Substitutions in a minibinder against an Smr domain-containing protein

Our target is an Smr domain-containing protein: MTPAKPAAPAPLAPGLASGIDQRTLIRLKRGQVRPETQIDLHRLTQPEAHAALAGFLTSAQRGGRRCVLVITGKGYGSEGAIGVLRRNVPRWLNESPNRERVLAFAYATPLDGGEGALYVLLRRIR

We start from this minibinder: QYDYPLFRIGNKILFPFRRRGSSRPTWVAVELKDPDAAVRELERRYGRERLRRMSPEELYRAVSELAREER

In silico complex, binder last:
Amino acid sequence: MTPAKPAAPAPLAPGLASGIDQRTLIRLKRGQVRPETQIDLHRLTQPEAHAALAGFLTSAQRGGRRCVLVITGKGYGSEGAIGVLRRNVPRWLNESPNRERVLAFAYATPLDGGEGALYVLLRRIR
Amino acid sequence: QYDYPLFRIGNKILFPFRRRGSSRPTWVAVELKDPDAAVRELERRYGRERLRRMSPEELYRAVSELAREER
Repeated sequence: MTPAKPAAPAPLAPGLASGIDQRTLIRLKRGQVRPETQIDLHRLTQPEAHAALAGFLTSAQRGGRRCVLVITGKGYGSEGAIGVLRRNVPRWLNESPNRERVLAFAYATPLDGGEGALYVLLRRIR
Repeated sequence: QYDYPLFRIGNKILFPFRRRGSSRPTWVAVELKDPDAAVRELERRYGRERLRRMSPEELYRAVSELAREER
């Protein structure tokens, strides 16, 4: 995953609405939709982080959270070795059942961790 | 997995914890030798009703104490 704003390959690109309008996506990208809880995955192994992400999103959605922060860390030196988690979390967000819970995601602003973190906007239940 | 605000991933339990000065809770992991046994031990020590009502800070302290005892 090449981390660049707004060039990140988010599956919900601007103008490709999937239940959210473009203004909301812009606010998410700007950090204006504040995260209500967060998880730090970077100290977990890849299988642990994969399972933890799913459990975290389920819990956050059931708890009525709209926006959460997922901290992946920036990882190690080279693009090929950097951030197995940073590369994989966007993919995992697109897998079921995570995908059904997620309306959009965007790299965080520098204040919230930059490319080492993602804002994730959640679909409400009911 | 459990009736409490926590869940197991491998040999770890994750639960929300608000660090001093933070605007939001962070889900953190504590490594335990046997997470299911640890939850049963918490139930023995505090009772299910008390455990269910624990604040994130109280739960963090309780889980962390068990982790220290395993050393």

Every structure and every effect on binding described here comes from computation, not from experiment.

1. The first round makes three substitutions in the binder: Phe7Val, Leu14Gln and Pro25Ser. Phe7, on strand 1, rests against the target's Ala52, Gly55 and Phe56; Leu14, on strand 2, grazes its Ile39 and Ala52; and Pro25, in a loop, makes backbone hydrogen bonds to its Thr37 and Gln38. The triple mutant is predicted to bind far less avidly than the starting design, our reference. It has no reliable bound structure. Lost hydrophobic surface may contribute, but we cannot single out one substitution.

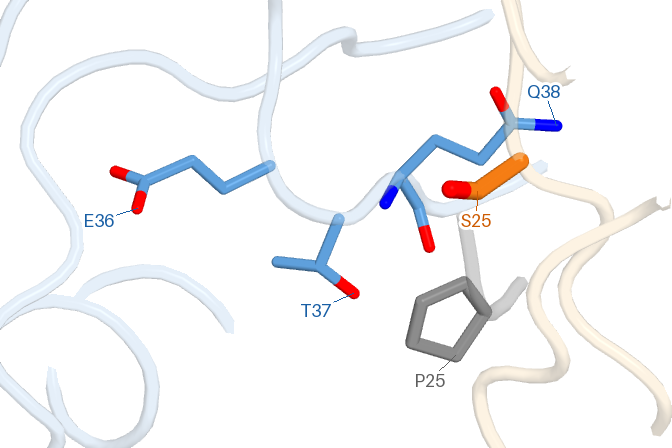
Pro25Ser laid onto the earlier design's pose, with the old side chain gray, the new one orange, and target Glu36, Thr37 and Gln38 blue. The close-ups each come from a single predicted structure, whose polar contacts are dashed; some don't hold up in repeat predictions, and the text doesn't count them.

2. Next comes Arg24Trp. This loop arginine lies along target residues Pro35 to Gln38, hydrogen-bonds to Gln38 and forms a salt bridge with Asp112, although it sits near the target's like-charged Arg34. Introduced into the reference, Arg24Trp produces a large predicted loss in binding. The mutant cannot be placed with confidence, so perhaps this design depends on the arginine's contacts.

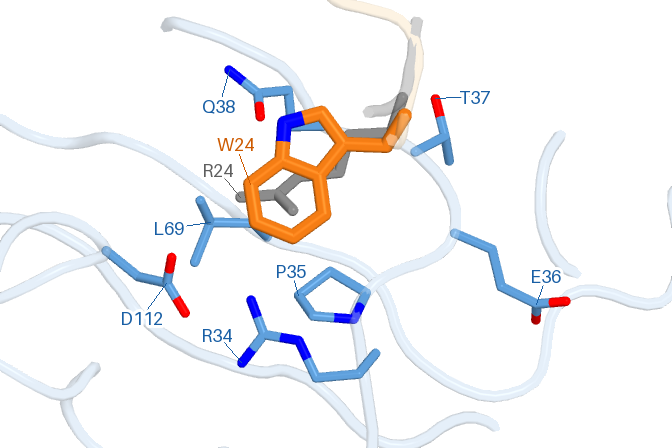
Arg24Trp beside target Arg34, Pro35 to Gln38, and Asp112.

3. Pro25Val changes the loop residue whose backbone bonds to target Thr37 and Gln38. The prediction for Pro25Val: strongly affinity-reducing. No dependable pose emerges. Proline restricts its own backbone, and may hold the loop in shape for those bonds.

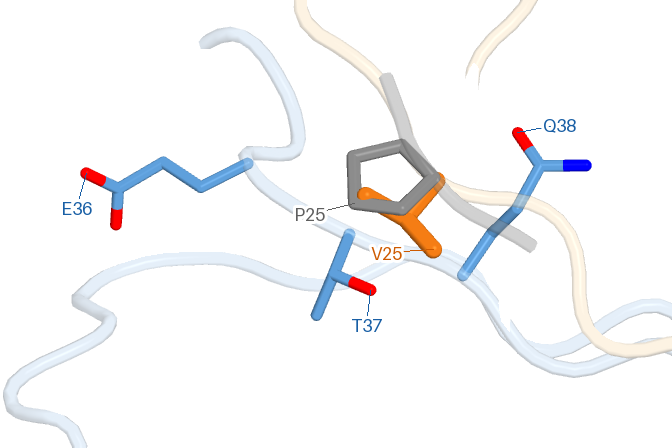
Pro25Val beside target Glu36, Thr37 and Gln38.

4. Thr26, on binder strand 3, touches and hydrogen-bonds to target Gln38. We modify it through Thr26Ser, and the computed affinity falls. The binding mode is now uncertain. Serine keeps the hydroxyl, so the missing methyl group may matter for packing or for strand stability.

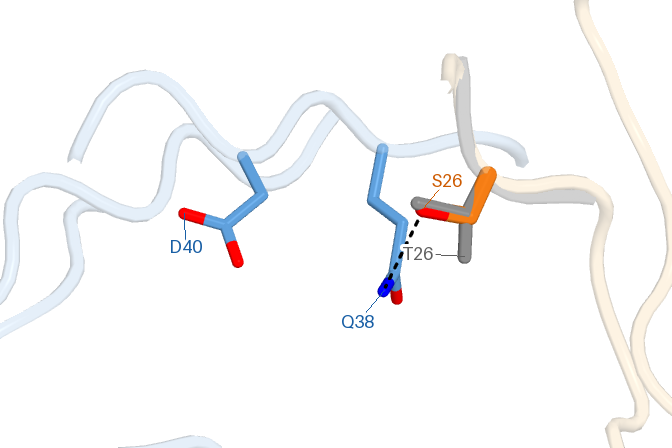
Thr26Ser beside target Gln38 and Asp40.

5. Asn11Phe replaces a loop residue that only brushes target Glu48. The mutant is expected to bind far less avidly than the reference. We have no trustworthy pose, and so faint an original contact does not explain the loss.

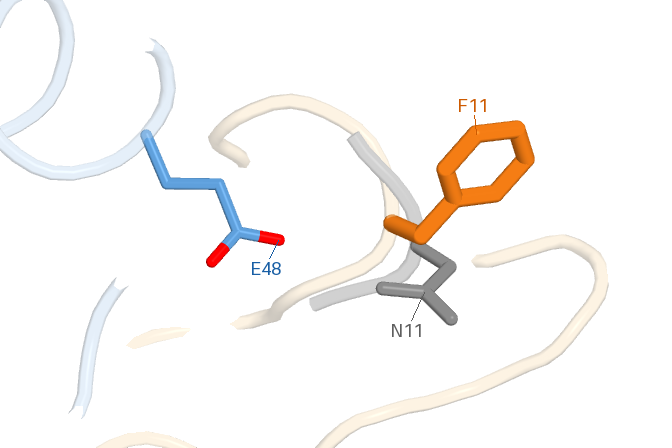
Asn11Phe beside target Glu48.

6. This round combines Ile9Val, Lys12Arg and Arg24Trp. Ile9, on strand 1, meets the target's helical Glu48, Ala51 and Ala52. Lys12, on strand 2, touches target Leu44 and forms a salt bridge with Glu48, while Arg24 lies along the target's Pro35 to Gln38. Together the substitutions produce a large predicted loss in binding. No clear pose results. Arg24Trp alone already costs this reference heavily, so we learn little about the other two.

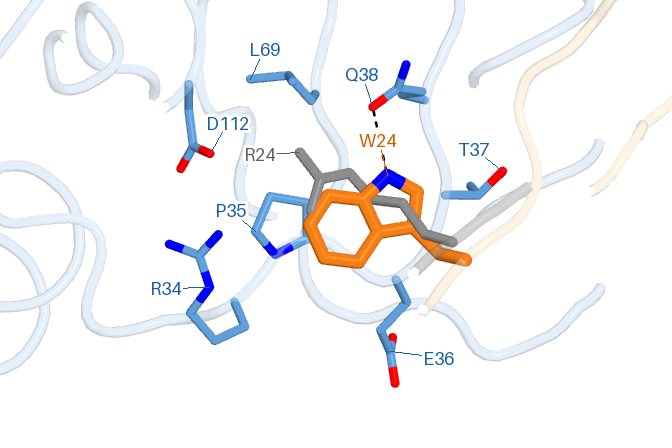
Arg24Trp in the triple mutant, beside target Pro35 to Gln38 and Asp112.

7. Arg24His again replaces the partner of target Asp112. Our computed verdict: strongly affinity-reducing. The complex is not reliably modelled, but histidine, shorter and mostly neutral, probably reproduces neither the salt bridge nor the full packing.

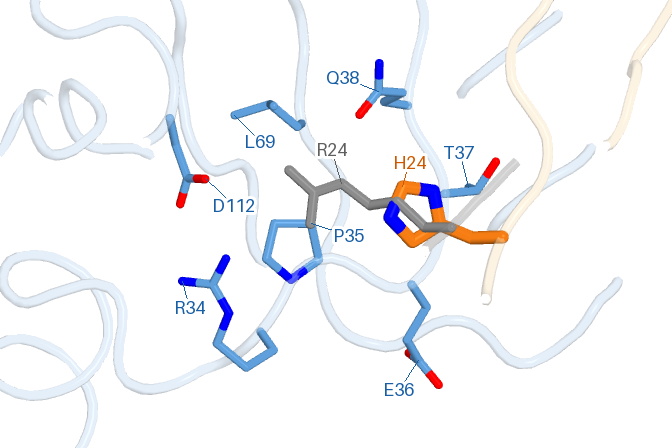
Arg24His beside target Arg34, Pro35 to Gln38, and Asp112.

8. Binder Leu14 makes only glancing contact with target Ile39 and Ala52. With Leu14Phe, the predicted affinity rises, and this design becomes the reference. Phe14 settles against target Ile39 and Leu44, although binder Ile9 and Lys12 stop packing against Glu48. The larger ring appears to fill a hydrophobic patch that leucine hardly reaches.

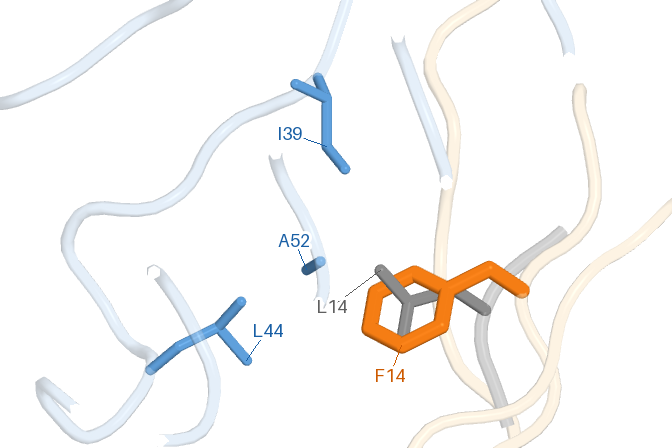
Leu14Phe beside target Ile39, Leu44 and Ala52.

9. Now we take Asp3Asn, Phe14Asn and Arg24Glu. Asp3, in a loop, has no lasting target contact; Phe14 covers target Ile39 and Leu44; and Arg24 pairs with target Asp112. This mutant is predicted to bind far less avidly than the reference. Without a credible pose, we can only suspect the polar side chain at the hydrophobic patch, the negative charge near Asp112, or both.

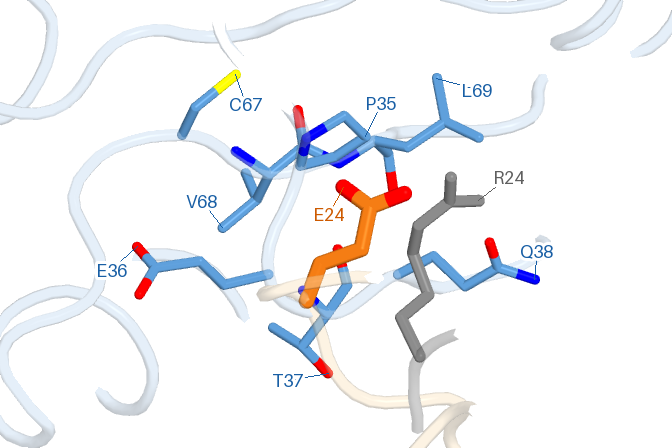
Arg24Glu laid onto the earlier design's pose, beside target Pro35 to Gln38 and Cys67 to Leu69.

10. Leu6His, Ile9Phe and Trp27Thr come together. Leu6, in a loop, skims target Ser59, and Ile9 touches target Ala51 and Ala52. Trp27, on strand 3, lies against target Thr37, Ile39, Phe56 and Ser59, hydrogen-bonding to Thr37 and pairing backbones with Gln38. Introduced into the reference, the three produce a large computed loss in binding. His6 still skims Ser59, Phe9 trades Ala52 for Glu48, and binder Phe14 loses Ile39. Thr27 bonds to the Gln38 backbone but packs only against Ile39. Losing the broad indole is a plausible cause, though it is not tested alone.

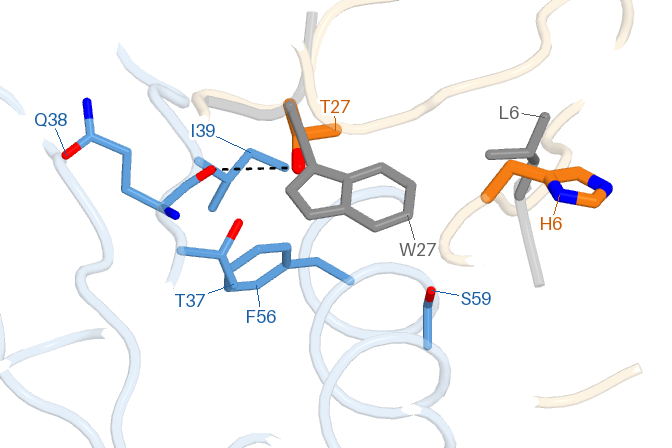
Trp27Thr and Leu6His beside target Thr37, Gln38, Ile39, Phe56 and Ser59.

11. Here we have Pro5Glu, Phe14Ile and Arg24Ile. Pro5 is a loop residue without a stable target partner, Phe14 meets target Ile39 and Leu44, and Arg24 bonds to target Pro35, Gln38 and Asp112. The prediction for this set: strongly affinity-reducing. Ile14 reaches only target Ala52, and Ile24 keeps the packing along Pro35 to Gln38 but none of the polar bonds. These losses may outweigh new contacts from binder Ile9 and Lys12 to target Glu48, and from binder Pro25 to target Thr37.

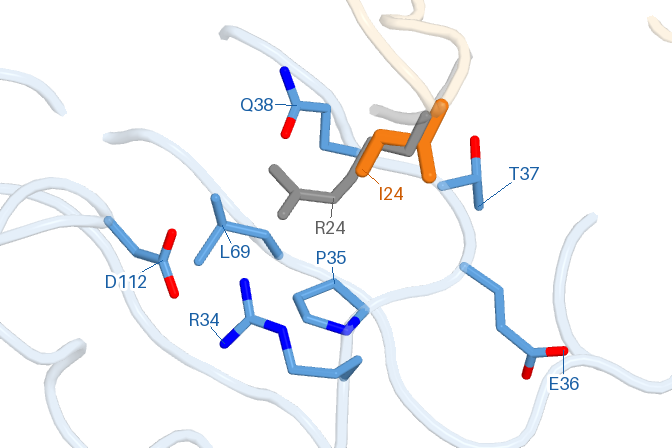
Arg24Ile beside target Arg34, Pro35 to Gln38, and Asp112.

12. Binder Ile9 rests on target Ala51 and Ala52. We modify it through Ile9Val, and the modelled affinity rises, giving us a new reference. Val9 keeps both alanines and adds target Glu48. A smaller side chain, still branched and suited to a strand, seems to fit this helix more snugly.

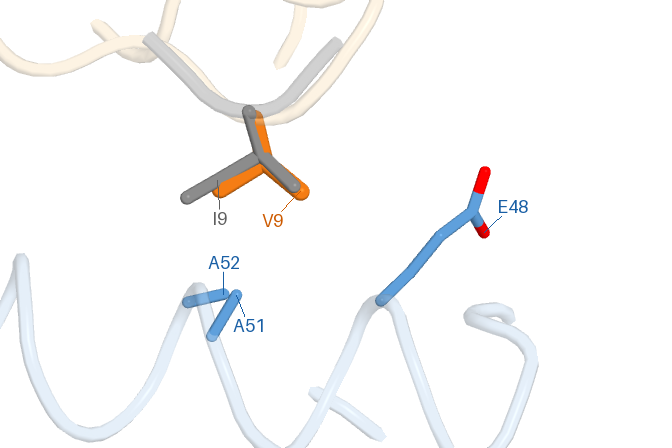
Ile9Val beside target Glu48, Ala51 and Ala52.

13. Lys12Arg exchanges the binder's salt-bridge partner for target Glu48. The mutant is expected to bind about as well as the reference, and is not carried forward. Arg12 keeps the bridge, while binder Val9 loses contact with Glu48. Either positive side chain apparently serves.

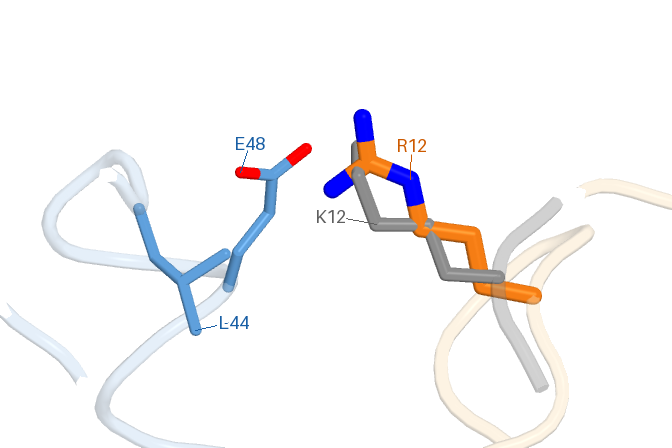
Lys12Arg beside target Leu44 and Glu48.

14. Arg24Pro replaces the side chain that runs along target Pro35 to Gln38 and reaches Asp112. In the reference, it produces a large predicted loss in binding. Pro24 touches only target Glu36. Its small ring presumably cannot span this stretch, and it has no hydrogen bond to donate.

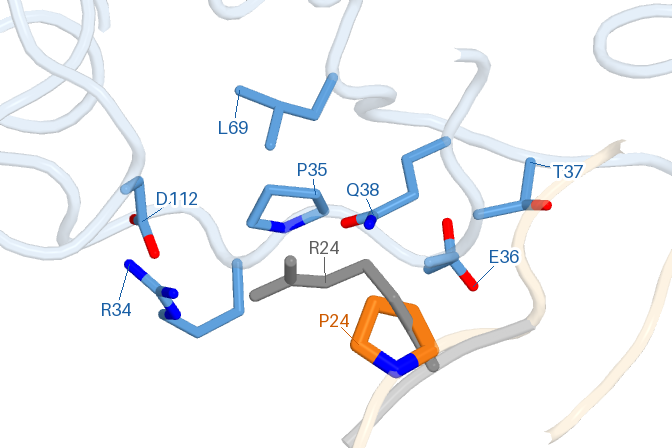
Arg24Pro beside target Arg34, Pro35 to Gln38, and Asp112.

15. This round joins Ile13Leu, Arg24Trp and Val30Ile. Ile13 and Val30, on strands 2 and 3, make no persistent target contact, while Arg24 bonds to target Pro35, Gln38 and Asp112, close to Arg34. The computed verdict: affinity-enhancing, and all three enter the reference. Trp24 gives up the salt bridge and the Pro35 hydrogen bond, but covers Pro35 to Gln38, still bonds to Gln38, and puts no charge near Arg34. Leu13 and Ile30 stay out of steady contact. Recall that Arg24Trp is heavily penalized in rounds 2 and 6. Phe14 may now anchor the binder well enough to spare the salt bridge, or the two accompanying substitutions may adjust the sheet; no variant separates these possibilities.

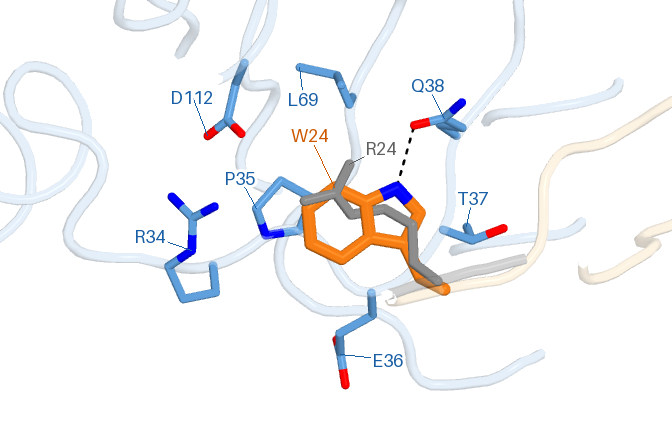
Arg24Trp beside target Arg34, Pro35 to Gln38, Leu69 and Asp112.

16. We return to Lys12, still paired with target Glu48. With Lys12Arg, the predicted affinity holds roughly steady, and the reference keeps its lysine. The salt bridge persists, although binder Phe14 loses target Leu44. Again, charge seems to matter more than which residue carries it.

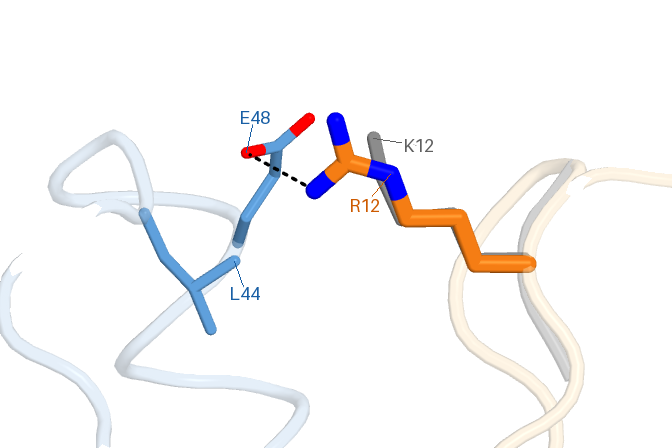
Lys12Arg near target Leu44 and Glu48.

17. Pro25Trp replaces the proline whose backbone bonds to target Thr37 and Gln38. The mutant is predicted to bind far less avidly than the reference. Both bonds survive, but the binder's neighboring Trp24 loses its packing against target Glu36 and Thr37 and its hydrogen bond to Gln38. As with valine here, removing proline may let the loop shift.

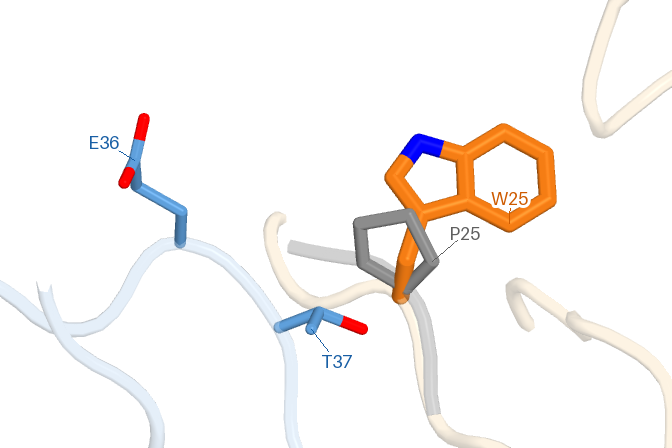
Pro25Trp beside target Glu36 and Thr37.

The best design overall comes from round 15 and carries Ile9Val, Ile13Leu, Leu14Phe, Arg24Trp and Val30Ile. It is predicted to bind far better than the start, with a confidently modelled interface.

Its sequence is: QYDYPLFRVGNKLFFPFRRRGSSWPTWVAIELKDPDAAVRELERRYGRERLRRMSPEELYRAVSELAREER

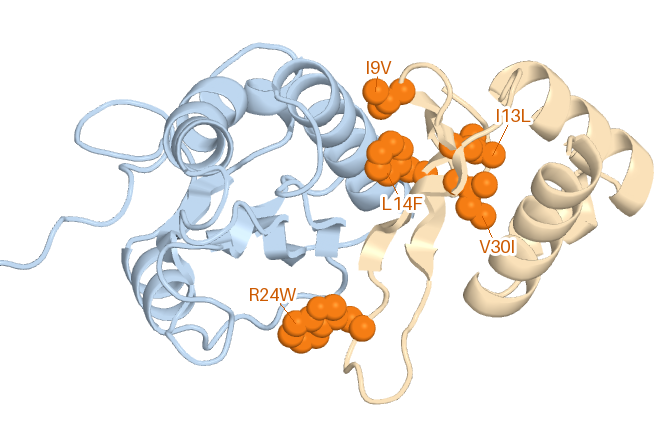
The final complex, with the target pale blue, the binder pale orange, and side chains that differ from the start as orange spheres.

So what does this target want? Against its helix, the predictions favor hydrophobic binder residues of matching size: Phe7 over Ala52, Gly55 and Phe56, and a compact Val9 over Glu48, Ala51 and Ala52. They favor an aromatic Phe14 for target Ile39 and Leu44, and accept lysine or arginine at binder position 12 opposite Glu48.

Along target Pro35 to Gln38, they favor a large hydrogen-bond donor at binder position 24, either arginine or, in the final design's setting, tryptophan. Then come a rigid Pro25, Thr26 bonding to target Gln38, and a broad Trp27 reaching target Ile39, Phe56 and Ser59. The case for Phe7 and Trp27 is less direct, since neither is changed alone.

The predictions argue against replacing Pro25, trimming Thr26 to serine, or putting phenylalanine at position 11 or histidine or proline at 24. From combined substitutions only, they also caution against glutamate or isoleucine at 24, and against smaller or polar side chains at 7, 14 and 27.